The binder covers a patch made mostly of loops on a cupin type-2 domain-containing protein. The patch runs from a loop near the N-terminus, across a glycine-containing loop and the face of the neighbouring strands, to the C-terminal tail. It offers a mix of exposed backbone, small hydrophobic side chains and acidic groups.

Target sequence, which may be one domain of the full protein: MEKVNADELEYRNTVSGPKYLFRGPRIDWGLIRFLPGETLGAHKHNQVEETFYFTSGTGLFVADGLEYDIAPGDAFRLEPGEVHDVVNNGDEPLDAVFIKHVYRPDDKVSVEP

Starting antibody Fv: VH: EVQLVESGGGLVQPGGSLRLSCAASGFTFKYLWMHWVRQAPGKGLEWVASIFPIDDRTYYADSVKGRFTISADTSKNTAYLQMNSLRAEDTAVYYCARGSDAVGFLGAMAYWGQGTLVTVSS VL: DIQMTQSPSSLSASVGDRVTITCRASQSINVVVAWYQQKPGKAPKLLIYSDDMLQSGVPSRFSGSRSGTDFTLTISSLQPEDFATYYCQQIDYGEEIIRTFGQGTKVEIK

Here is the predicted structure of the unmutated complex.
């Protein structure tokens, strides 16, 4: 059994971005924070299913060119190959849990329009 | 590939106006910060303005507030810098720049155009 | 406003030297720093973002760090292509979005 506490971990750049709680061997997941004006960046996973569960803030979820408002409690599941982005167009931090099934660190492909 | 191409530079008299354009290709910039940064001959970099196109929030350096206006036309993938009441000290190469599409960049400028020269002289 | 002081303004070094460049902010809260390289006649190139994150395609001899209000770019073993001018950029992510560059550091051949 392995225990972590999210408050004892840091976001990638200290204040925003991903904060991985567990990385592999089967699931790769954690918390992610977007400050106002930050975006995830349009991308897809070739073989990985990804889920986001938004816990606080508001924003815009973009999937295959369609825009969906984000509110706390919203969840989004992306099949492999679905291009998606997350945009914090609000005035407060946007927080989510993200889950990638399975652990494939090289599976992410940035998408240029 | 990501490309940023500035245009609209030239010679202008003090007090005049000029509009710079930054044509973007290889990405949809609606969701990305766009910036203008200038560099006077032989001098360092000076941030001028930034825009987040999806909600048109804008930010300006104190040296240009009230004189310059940044804007974006997402249907044309083009950012603009309207420069009014130009002064000799506005003489510079003007770069447009784009933020990264990765979280954690917080206004860092990952992609740059090659610049357009603005000369303000009598 | 955050005030950014970059030092030194220039330095001379030889290939293989370890080089450090420092930027100091007036405060450390709600600030991150990016580092850029610029060669004559060229646009700046992003090296480091978020204090210490290496941009894709940038050699690992470049690194960034912070200590309080001091932000440092280090080149562990200077190469011939590294002779250039380096700029820090402070980014305030509080209520105001402010992006201010340091005055630059020219790295020259000794």
């Amino acid at each position: 059994m392995e225990k972590v506490n999210a408050d004892e971990l840091e976001y990638r750049n200290t204040v925003s971005g991903p904060k991985y709680l567990f990385r592999g061997p089967r699931i790769d997941w954690g918390l992610i924070r977007f400050l106002p004006g930050e975006t995830l960046g349009a991308h897809k996973h070739n073989q990985v299913e990804e889920t986001f569960y938004f816990t606080s803030g508001t924003g815009l979820f973009v999937a295959d060119g369609l825009e969906y408002d984000i509110a706390p409690g919203d969840a989004f599941r992306l099949e492999p190959g679905e291009v998606h982005d997350v945009v914090n167009n609000g005035d407060e931090p946007l927080d989510a849990v993200f889950i990638k099934h399975v652990y494939r660190p090289d599976d992410k492909v940035s998408v240029e329009p | 590939e990501v490309q940023l191409v500035e245009s609209g530079g030239g010679l202008v008299q003090p007090g005049g106006s000029l509009r710079l354009s930054c044509a973007a290709s290889g990405f949809t910039f609606k969701y990305l910060w766009m910036h203008w940064v200038r560099q006077a001959p032989g001098k360092g970099l000076e941030w001028v303005a930034s825009i987040f196109p999806i909600d048109d929030r804008t930010y300006y350096a104190d040296s240009v507030k009230g004189r310059f206006t940044i804007s974006a036309d997402t249907s044309k993938n083009t950012a603009y810098l309207q420069m009014n009441s130009l002064r000799a000290e506005d003489t510079a190469v003007y770069y447009c720049a784009r933020g990264s599409d990765a979280v954690g960049f917080l206004g860092a400028m990952a992609y740059w155009g090659q610049g357009t020269l603005v000369t303000v002289s009598s | 406003d955050i005030q950014m002081t970059q030092s030194p303004s220039s330095l001379s070094a030889s290939v293989g030297d370890r080089v450090t460049i420092t930027c100091r902010a007036s405060q450390s809260i709600n600030v991150v720093v990016a580092w850029y390289q610029q060669k004559p006649g060229k646009a700046p190139k992003l090296l480091i973002y978020s204090d210490d994150m290496l941009q894709s395609g940038v050699p690992s001899r470049f690194s960034g760090s912070r200590s309080g209000t001091d932000f440092t770019l280090t080149i562990s073993s200077l190469q011939p292509e590294d002779f250039a001018t380096y700029y820090c950029q402070q980014i305030d992510y509080g209520e105001e979005i402010i992006r201010t560059f340091g005055q630059g550091t020219k790295v020259e051949i000794k």

Binder residues are marked HC for the heavy chain or LC for the light chain, and are numbered sequentially along each chain rather than by an antibody scheme. All structures and effects here are computed, and none has been confirmed by experiment. Each candidate is built on the running best and compared with it, beginning with the starting Fv.

HC V103S, in CDR-H3, is predicted to be neutral. The valine rests against target Gly17, Phe34 and Leu40, whereas the smaller, polar serine makes no lasting contact. Giving up this hydrophobic packing has no evident cost, which suggests that the interface does not depend on it. The starting Fv remains the running best.

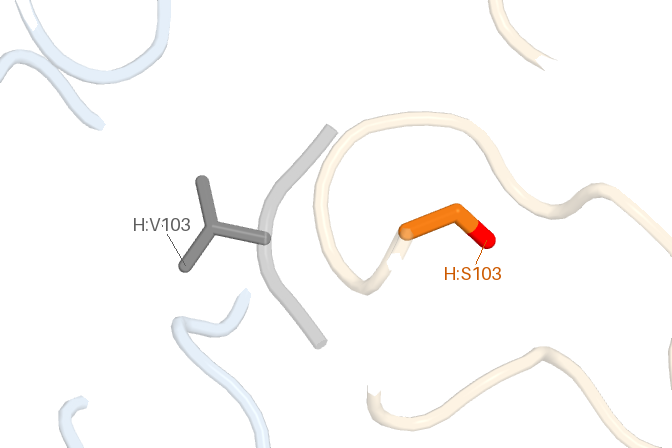
HC V103S, with the old binder laid onto the new pose and no target residue near enough to draw; close-ups show the old side chain in gray, the new one in orange and target residues in blue. The close-ups each come from a single predicted structure, whose polar contacts are dashed; the text follows the consensus of the predictions, so the two can differ.

HC W33S, in CDR-H1, is predicted to be strongly deleterious. The tryptophan lies against target Gly37 and hydrogen bonds to its backbone, but with serine the complex cannot be modelled reliably. Glycine leaves the main chain open to a flat ring, and serine is probably too short to replace either the cover or the bond. Tryptophan stays.

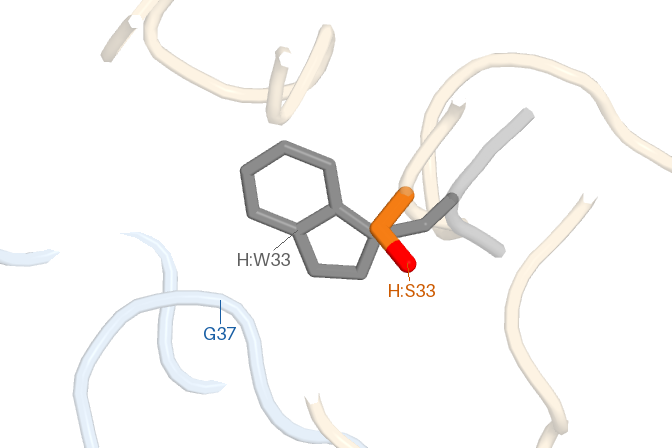
HC W33S beside target Gly37.

For HC G104S, in CDR-H3, the predicted effect is deleterious. The glycine uses its backbone to hydrogen bond with target Asn13 and Glu38, and the serine variant has no dependable binding geometry. A side chain here may crowd the close approach or disfavor a loop shape that glycine allows. The mutation is dropped.

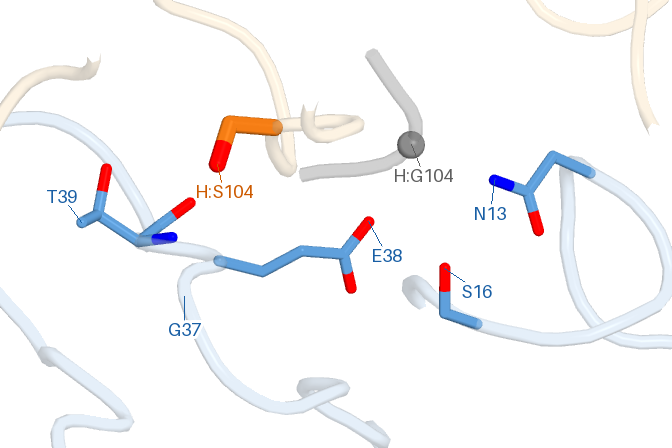
HC G104S laid onto the earlier design's pose, with target Asn13, Ser16, Gly37, Glu38 and Thr39.

The pair HC G26K/D101Y, in CDR-H1 and CDR-H3, is predicted to be neutral. HC Gly26 only grazes target Glu112, and lysine finds no stable partner. HC Asp101 has a main-chain hydrogen bond with target Gly41, which tyrosine exchanges for packing against Gly41 and Pro113.

Elsewhere, HC Val103 gains contact with target Ser16 and LC Val32 with target Val15, while LC Met53 leaves target Arg12. LC Ser50 shifts its hydrogen bond to the backbone of target Asn13. These gains and losses may cancel, though the separate effects of the mutations are unknown. Neither is kept.

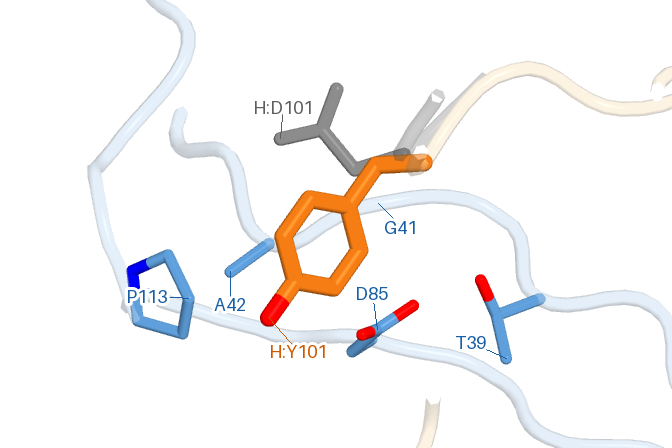
HC D101Y with target Thr39, Gly41, Ala42, Asp85 and Pro113.

A deleterious effect is predicted for HC Y31M, in CDR-H1. The tyrosine lies across target Val62, Glu67 and Val87 on the strands and hydrogen bonds to Glu67. With methionine, the binder's placement is uncertain. A flexible chain may cover this surface less well than a rigid ring, and it also lacks the hydroxyl; this candidate cannot separate the two explanations. Tyrosine is retained.

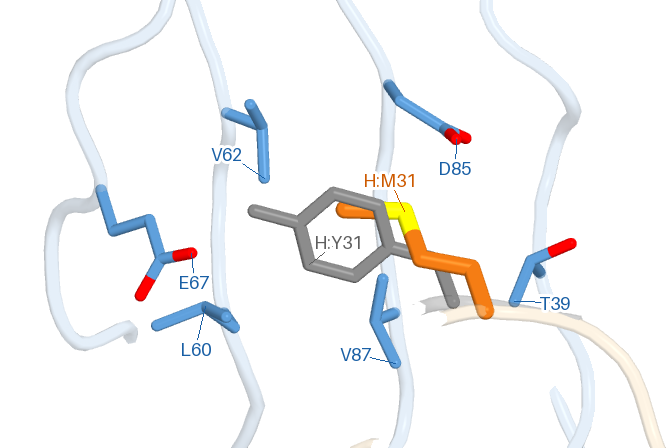
HC Y31M with target Leu60, Val62, Glu67 and Val87.

HC F27I, also in CDR-H1, is predicted to be deleterious. The phenylalanine sits against target Pro113, the C-terminal residue, and the isoleucine variant yields no trustworthy model of the complex. Aromatic rings pair well with proline, but this position also commonly supports the fold of CDR-H1, so the loss could arise within the antibody. The running best is unchanged.

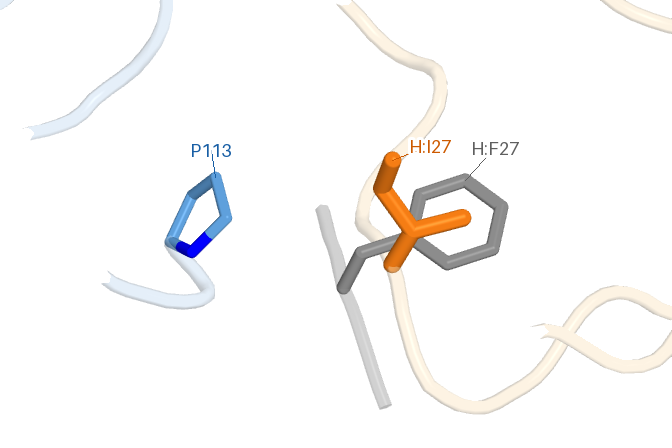
HC F27I next to target Pro113.

HC A102G, in CDR-H3, is predicted to be beneficial. Alanine only brushes target Thr39 and Leu40, whereas glycine forms a backbone-to-backbone hydrogen bond with Thr39. Removing the methyl group plausibly lets the loop bend or approach closely enough to pair with the target's main chain. LC Ser50 loses a hydrogen bond to the side chain of target Asn13, but the candidate still becomes the running best.

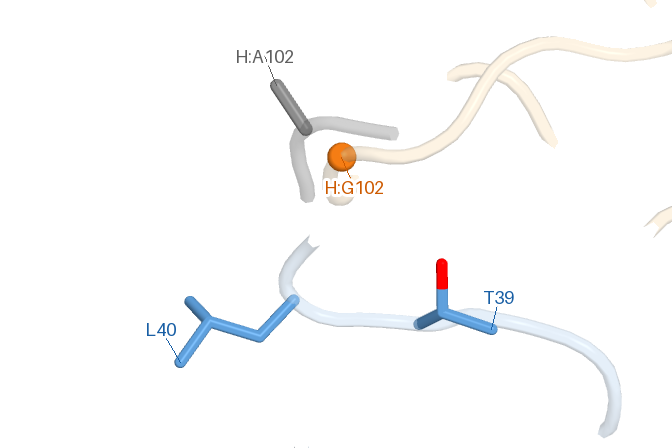
HC A102G with target Thr39 and Leu40.

In CDR-H1, HC Y31F is predicted to be neutral. Phenylalanine keeps the packing against target Val62 and Val87 but gives up both the contact and the hydrogen bond with Glu67. Taken with the methionine result, this suggests that the aromatic ring matters and the hydroxyl is dispensable. With no gain, tyrosine stays.

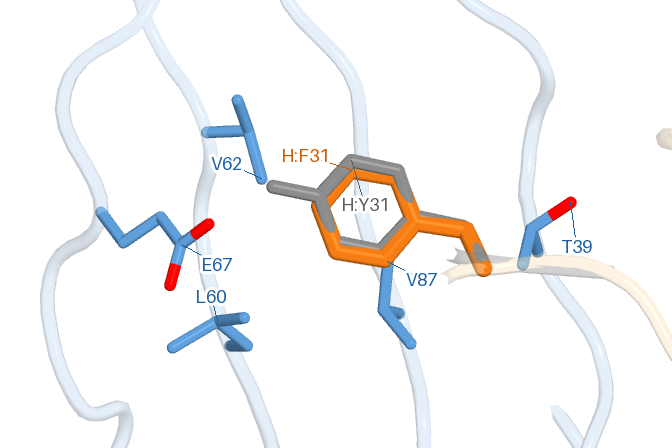
HC Y31F with target Leu60, Val62, Glu67 and Val87.

The CDR-H2 mutation HC F52R is predicted to be deleterious. In the running best, phenylalanine packs against target Gly37 and Asn89. Arginine still touches Asn89 and adds hydrogen bonds to the backbone of Asn88 and Asn89, but it leaves Gly37. The new bonds apparently do not repay the loss of the ring, perhaps because a flexible, charged side chain is costly to fix in place and strip of water. It is not adopted.

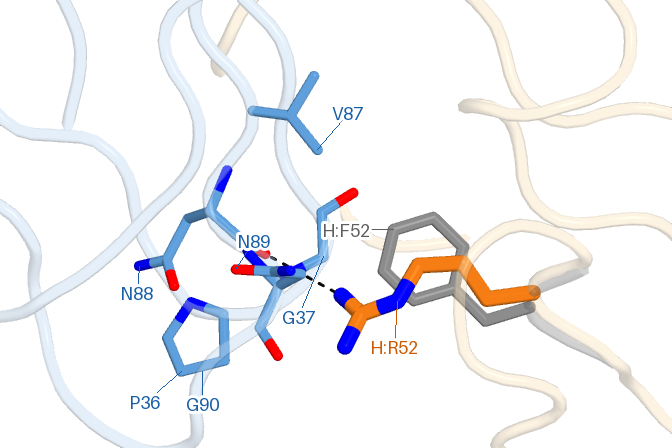
HC F52R with target Gly37, Val87, Asn88 and Asn89.

For LC S50G, in CDR-L2, the prediction is neutral. Serine hydrogen bonds to the backbone of target Asn13, and glycine has no persistent contact. The bond seems to contribute little, as is common where water can readily take the place of a polar partner. Serine is left in place.

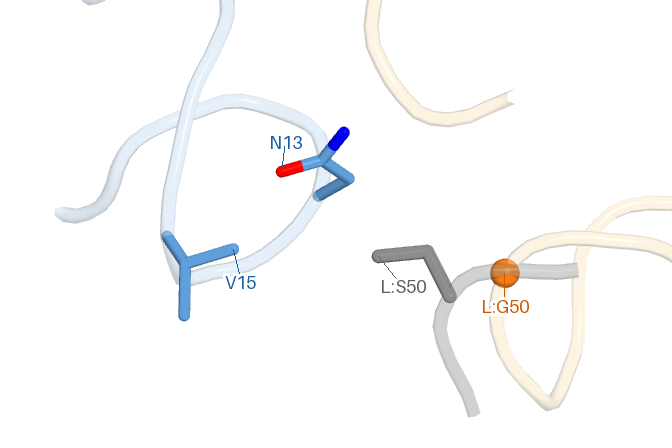
LC S50G with target Asn13 and Val15.

A beneficial effect is predicted for HC D101P, in CDR-H3. Aspartate at this stage simply lies against target Gly41, while proline packs against target Pro113. The tail gains other partners too: HC Val2 touches Pro113, and HC Arg98 hydrogen bonds to its backbone.

Tyrosine at this position also reached Pro113 and removed the negative charge, yet gave no gain in the earlier double mutant. Proline may therefore help by restricting the loop's shape beside the new HC Gly102. The candidate becomes the running best, carrying HC D101P/A102G.

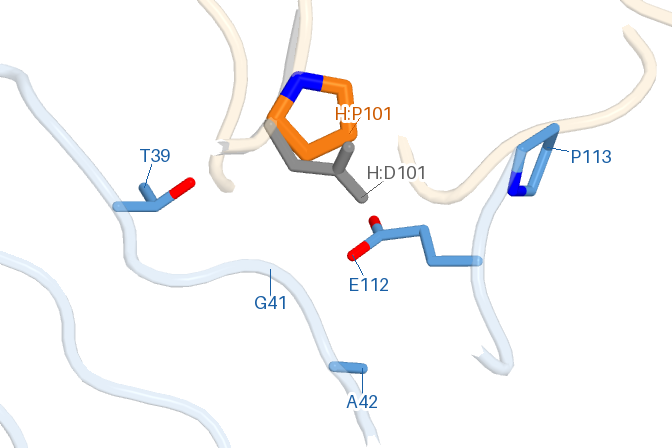
HC D101P with target Thr39, Gly41, Glu112 and Pro113.

HC K30R, in CDR-H1, is predicted to be neutral. Lysine and arginine each form a salt bridge with target Glu67, so either positive side chain appears to suit this acidic spot. The contacts of HC Val2 and HC Arg98 with target Pro113 disappear without evident cost, which suggests that they contribute little. Lysine is kept.

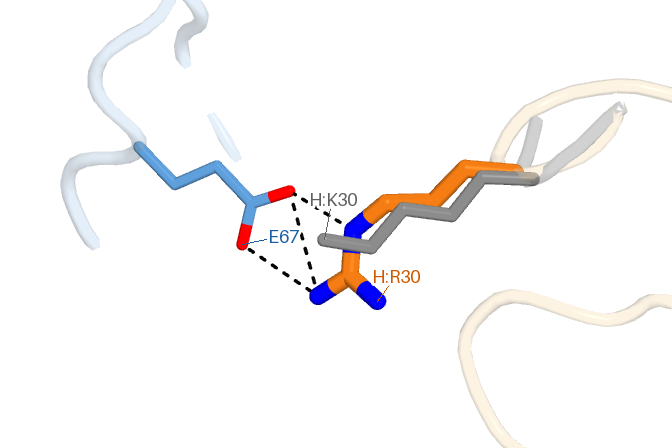
HC K30R with target Glu67.

Nearby in CDR-H1, HC G26W is predicted to be neutral. Glycine is at the very limit of contact with target Pro113, and tryptophan packs against it, while HC Arg98 loses its hydrogen bond to that residue's backbone. Extra cover on a chain end, which may well be mobile, seems to bring no net advantage. The running best stands.

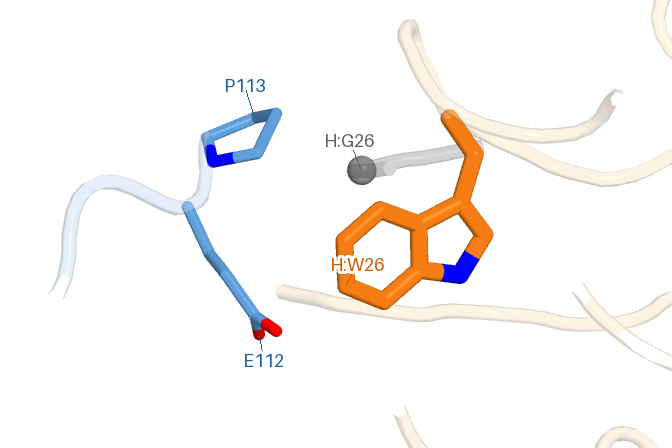
HC G26W with target Glu112 and Pro113.

Together, HC D55N/V103S, in CDR-H2 and CDR-H3, are predicted to be beneficial. HC Asp55 hardly reaches target Asn89, whereas asparagine, whose amide can act as a donor, hydrogen bonds to its backbone. The change also removes a negative charge near target Asp91.

In the running best, HC Val103 packs against target Gly17, Phe34 and Glu38, and its backbone bonds to Asn13 and the main chain of Thr39. Serine keeps the backbone bond to Asn13, adds a side-chain bond to it and touches Ser16, giving up the rest. HC Phe27 regains target Pro113 as HC Val2 leaves it, and HC Arg57 loses its bonds to the backbone of target Asn89 and Gly90.

HC V103S alone was neutral in the starting Fv, but CDR-H3 has since changed and HC D55N is never tested alone, so neither can take the credit. Both enter the running best.

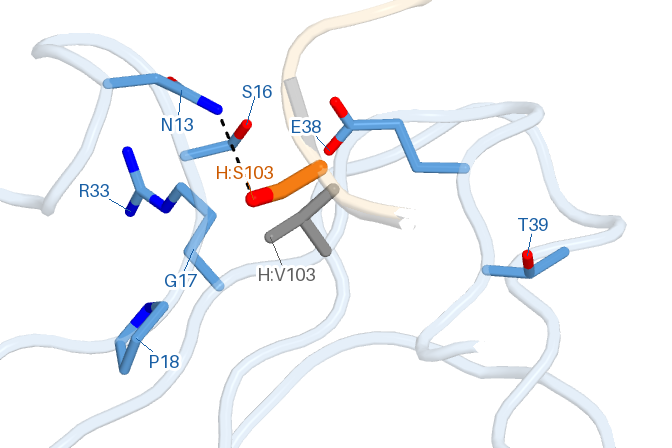
HC V103S with target Asn13, Ser16, Gly17, Glu38 and Thr39.

On this new background, HC K30R is predicted to be neutral again. Arginine preserves the salt bridge to target Glu67, and lysine is retained. HC Phe27 loses contact with target Pro113 at no apparent cost, so that contact alone is unlikely to explain the earlier penalty for isoleucine.

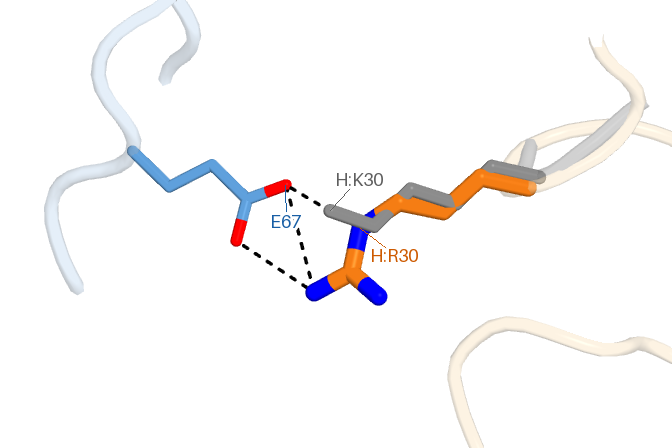
HC K30R and target Glu67.

HC F52A, in CDR-H2, is predicted to be strongly deleterious. The phenylalanine now lies against target Gly37 and Val87, and alanine keeps hold of neither. CDR-H3 contacts shift as well: HC Gly102 and HC Ser103 gain backbone hydrogen bonds with target Thr39, but HC Ser103 loses its backbone bond to target Asn13 and its contact with Ser16, and HC Leu106 leaves target Leu35. Since both arginine and alanine do worse here, a large nonpolar ring seems to help seat the binder. Phenylalanine stays.

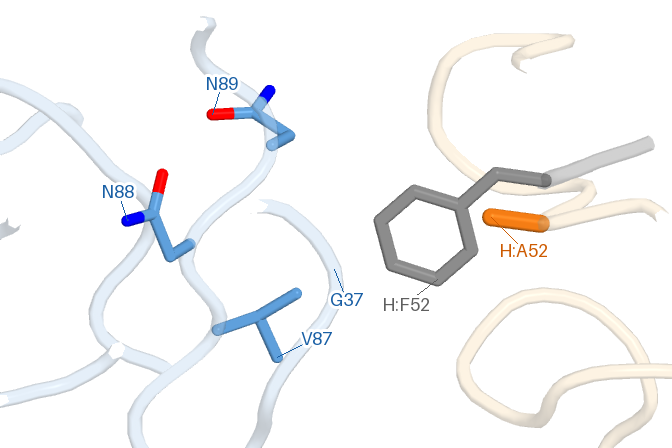
HC F52A with target Gly37, Val87, Asn88 and Asn89.

The overall best design carries HC D55N/D101P/A102G/V103S and an unchanged light chain. It is predicted to be far better than the starting Fv, although confidence in its modelled interface is only moderate.

Final sequence: VH: EVQLVESGGGLVQPGGSLRLSCAASGFTFKYLWMHWVRQAPGKGLEWVASIFPINDRTYYADSVKGRFTISADTSKNTAYLQMNSLRAEDTAVYYCARGSPGSGFLGAMAYWGQGTLVTVSS VL: DIQMTQSPSSLSASVGDRVTITCRASQSINVVVAWYQQKPGKAPKLLIYSDDMLQSGVPSRFSGSRSGTDFTLTISSLQPEDFATYYCQQIDYGEEIIRTFGQGTKVEIK

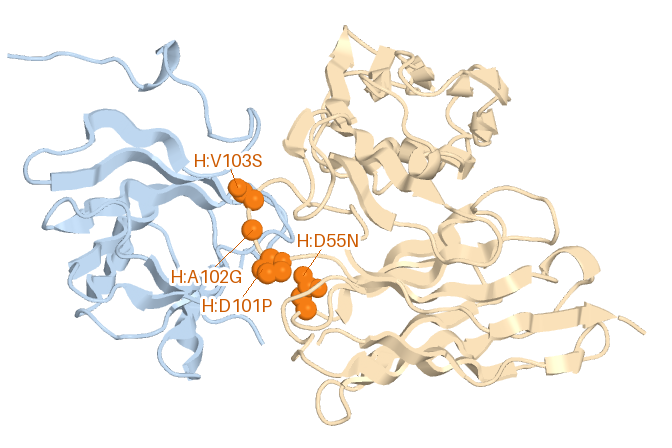
The whole final complex, with the target in pale blue, the binder in pale orange and side chains that differ from the start as orange spheres.

Against this target, the predictions favor aromatic rings over the glycine-containing loop and the adjoining strands. HC Trp33 and HC Phe52 cover target Gly37, and tyrosine or phenylalanine at HC 31 covers target Val62 and Val87. HC 27 also prefers phenylalanine to isoleucine, possibly for the antibody's own structure. Lysine or arginine at HC 30 pairs equally well with target Glu67.

In CDR-H3, they favor proline at HC 101 and glycine at HC 102 and 104, with the glycine backbones bonding to target Thr39 and Glu38. HC Asn55 and HC Ser103, which hydrogen bond to target Asn89 and Asn13, are supported only as a pair. Other modelled contacts remain untested by mutation: HC Ile54 with target Leu60, HC Arg57 with Asp91, HC Leu106 with Leu35 and Glu38, and LC Tyr93 with Val15 and Leu35.

The changes to avoid are shrinking the aromatic residues, trading the HC 52 ring for a charged side chain, and adding a side chain at HC 102 or 104. Extra bulk at HC 26 toward the target's tail brings no predicted gain.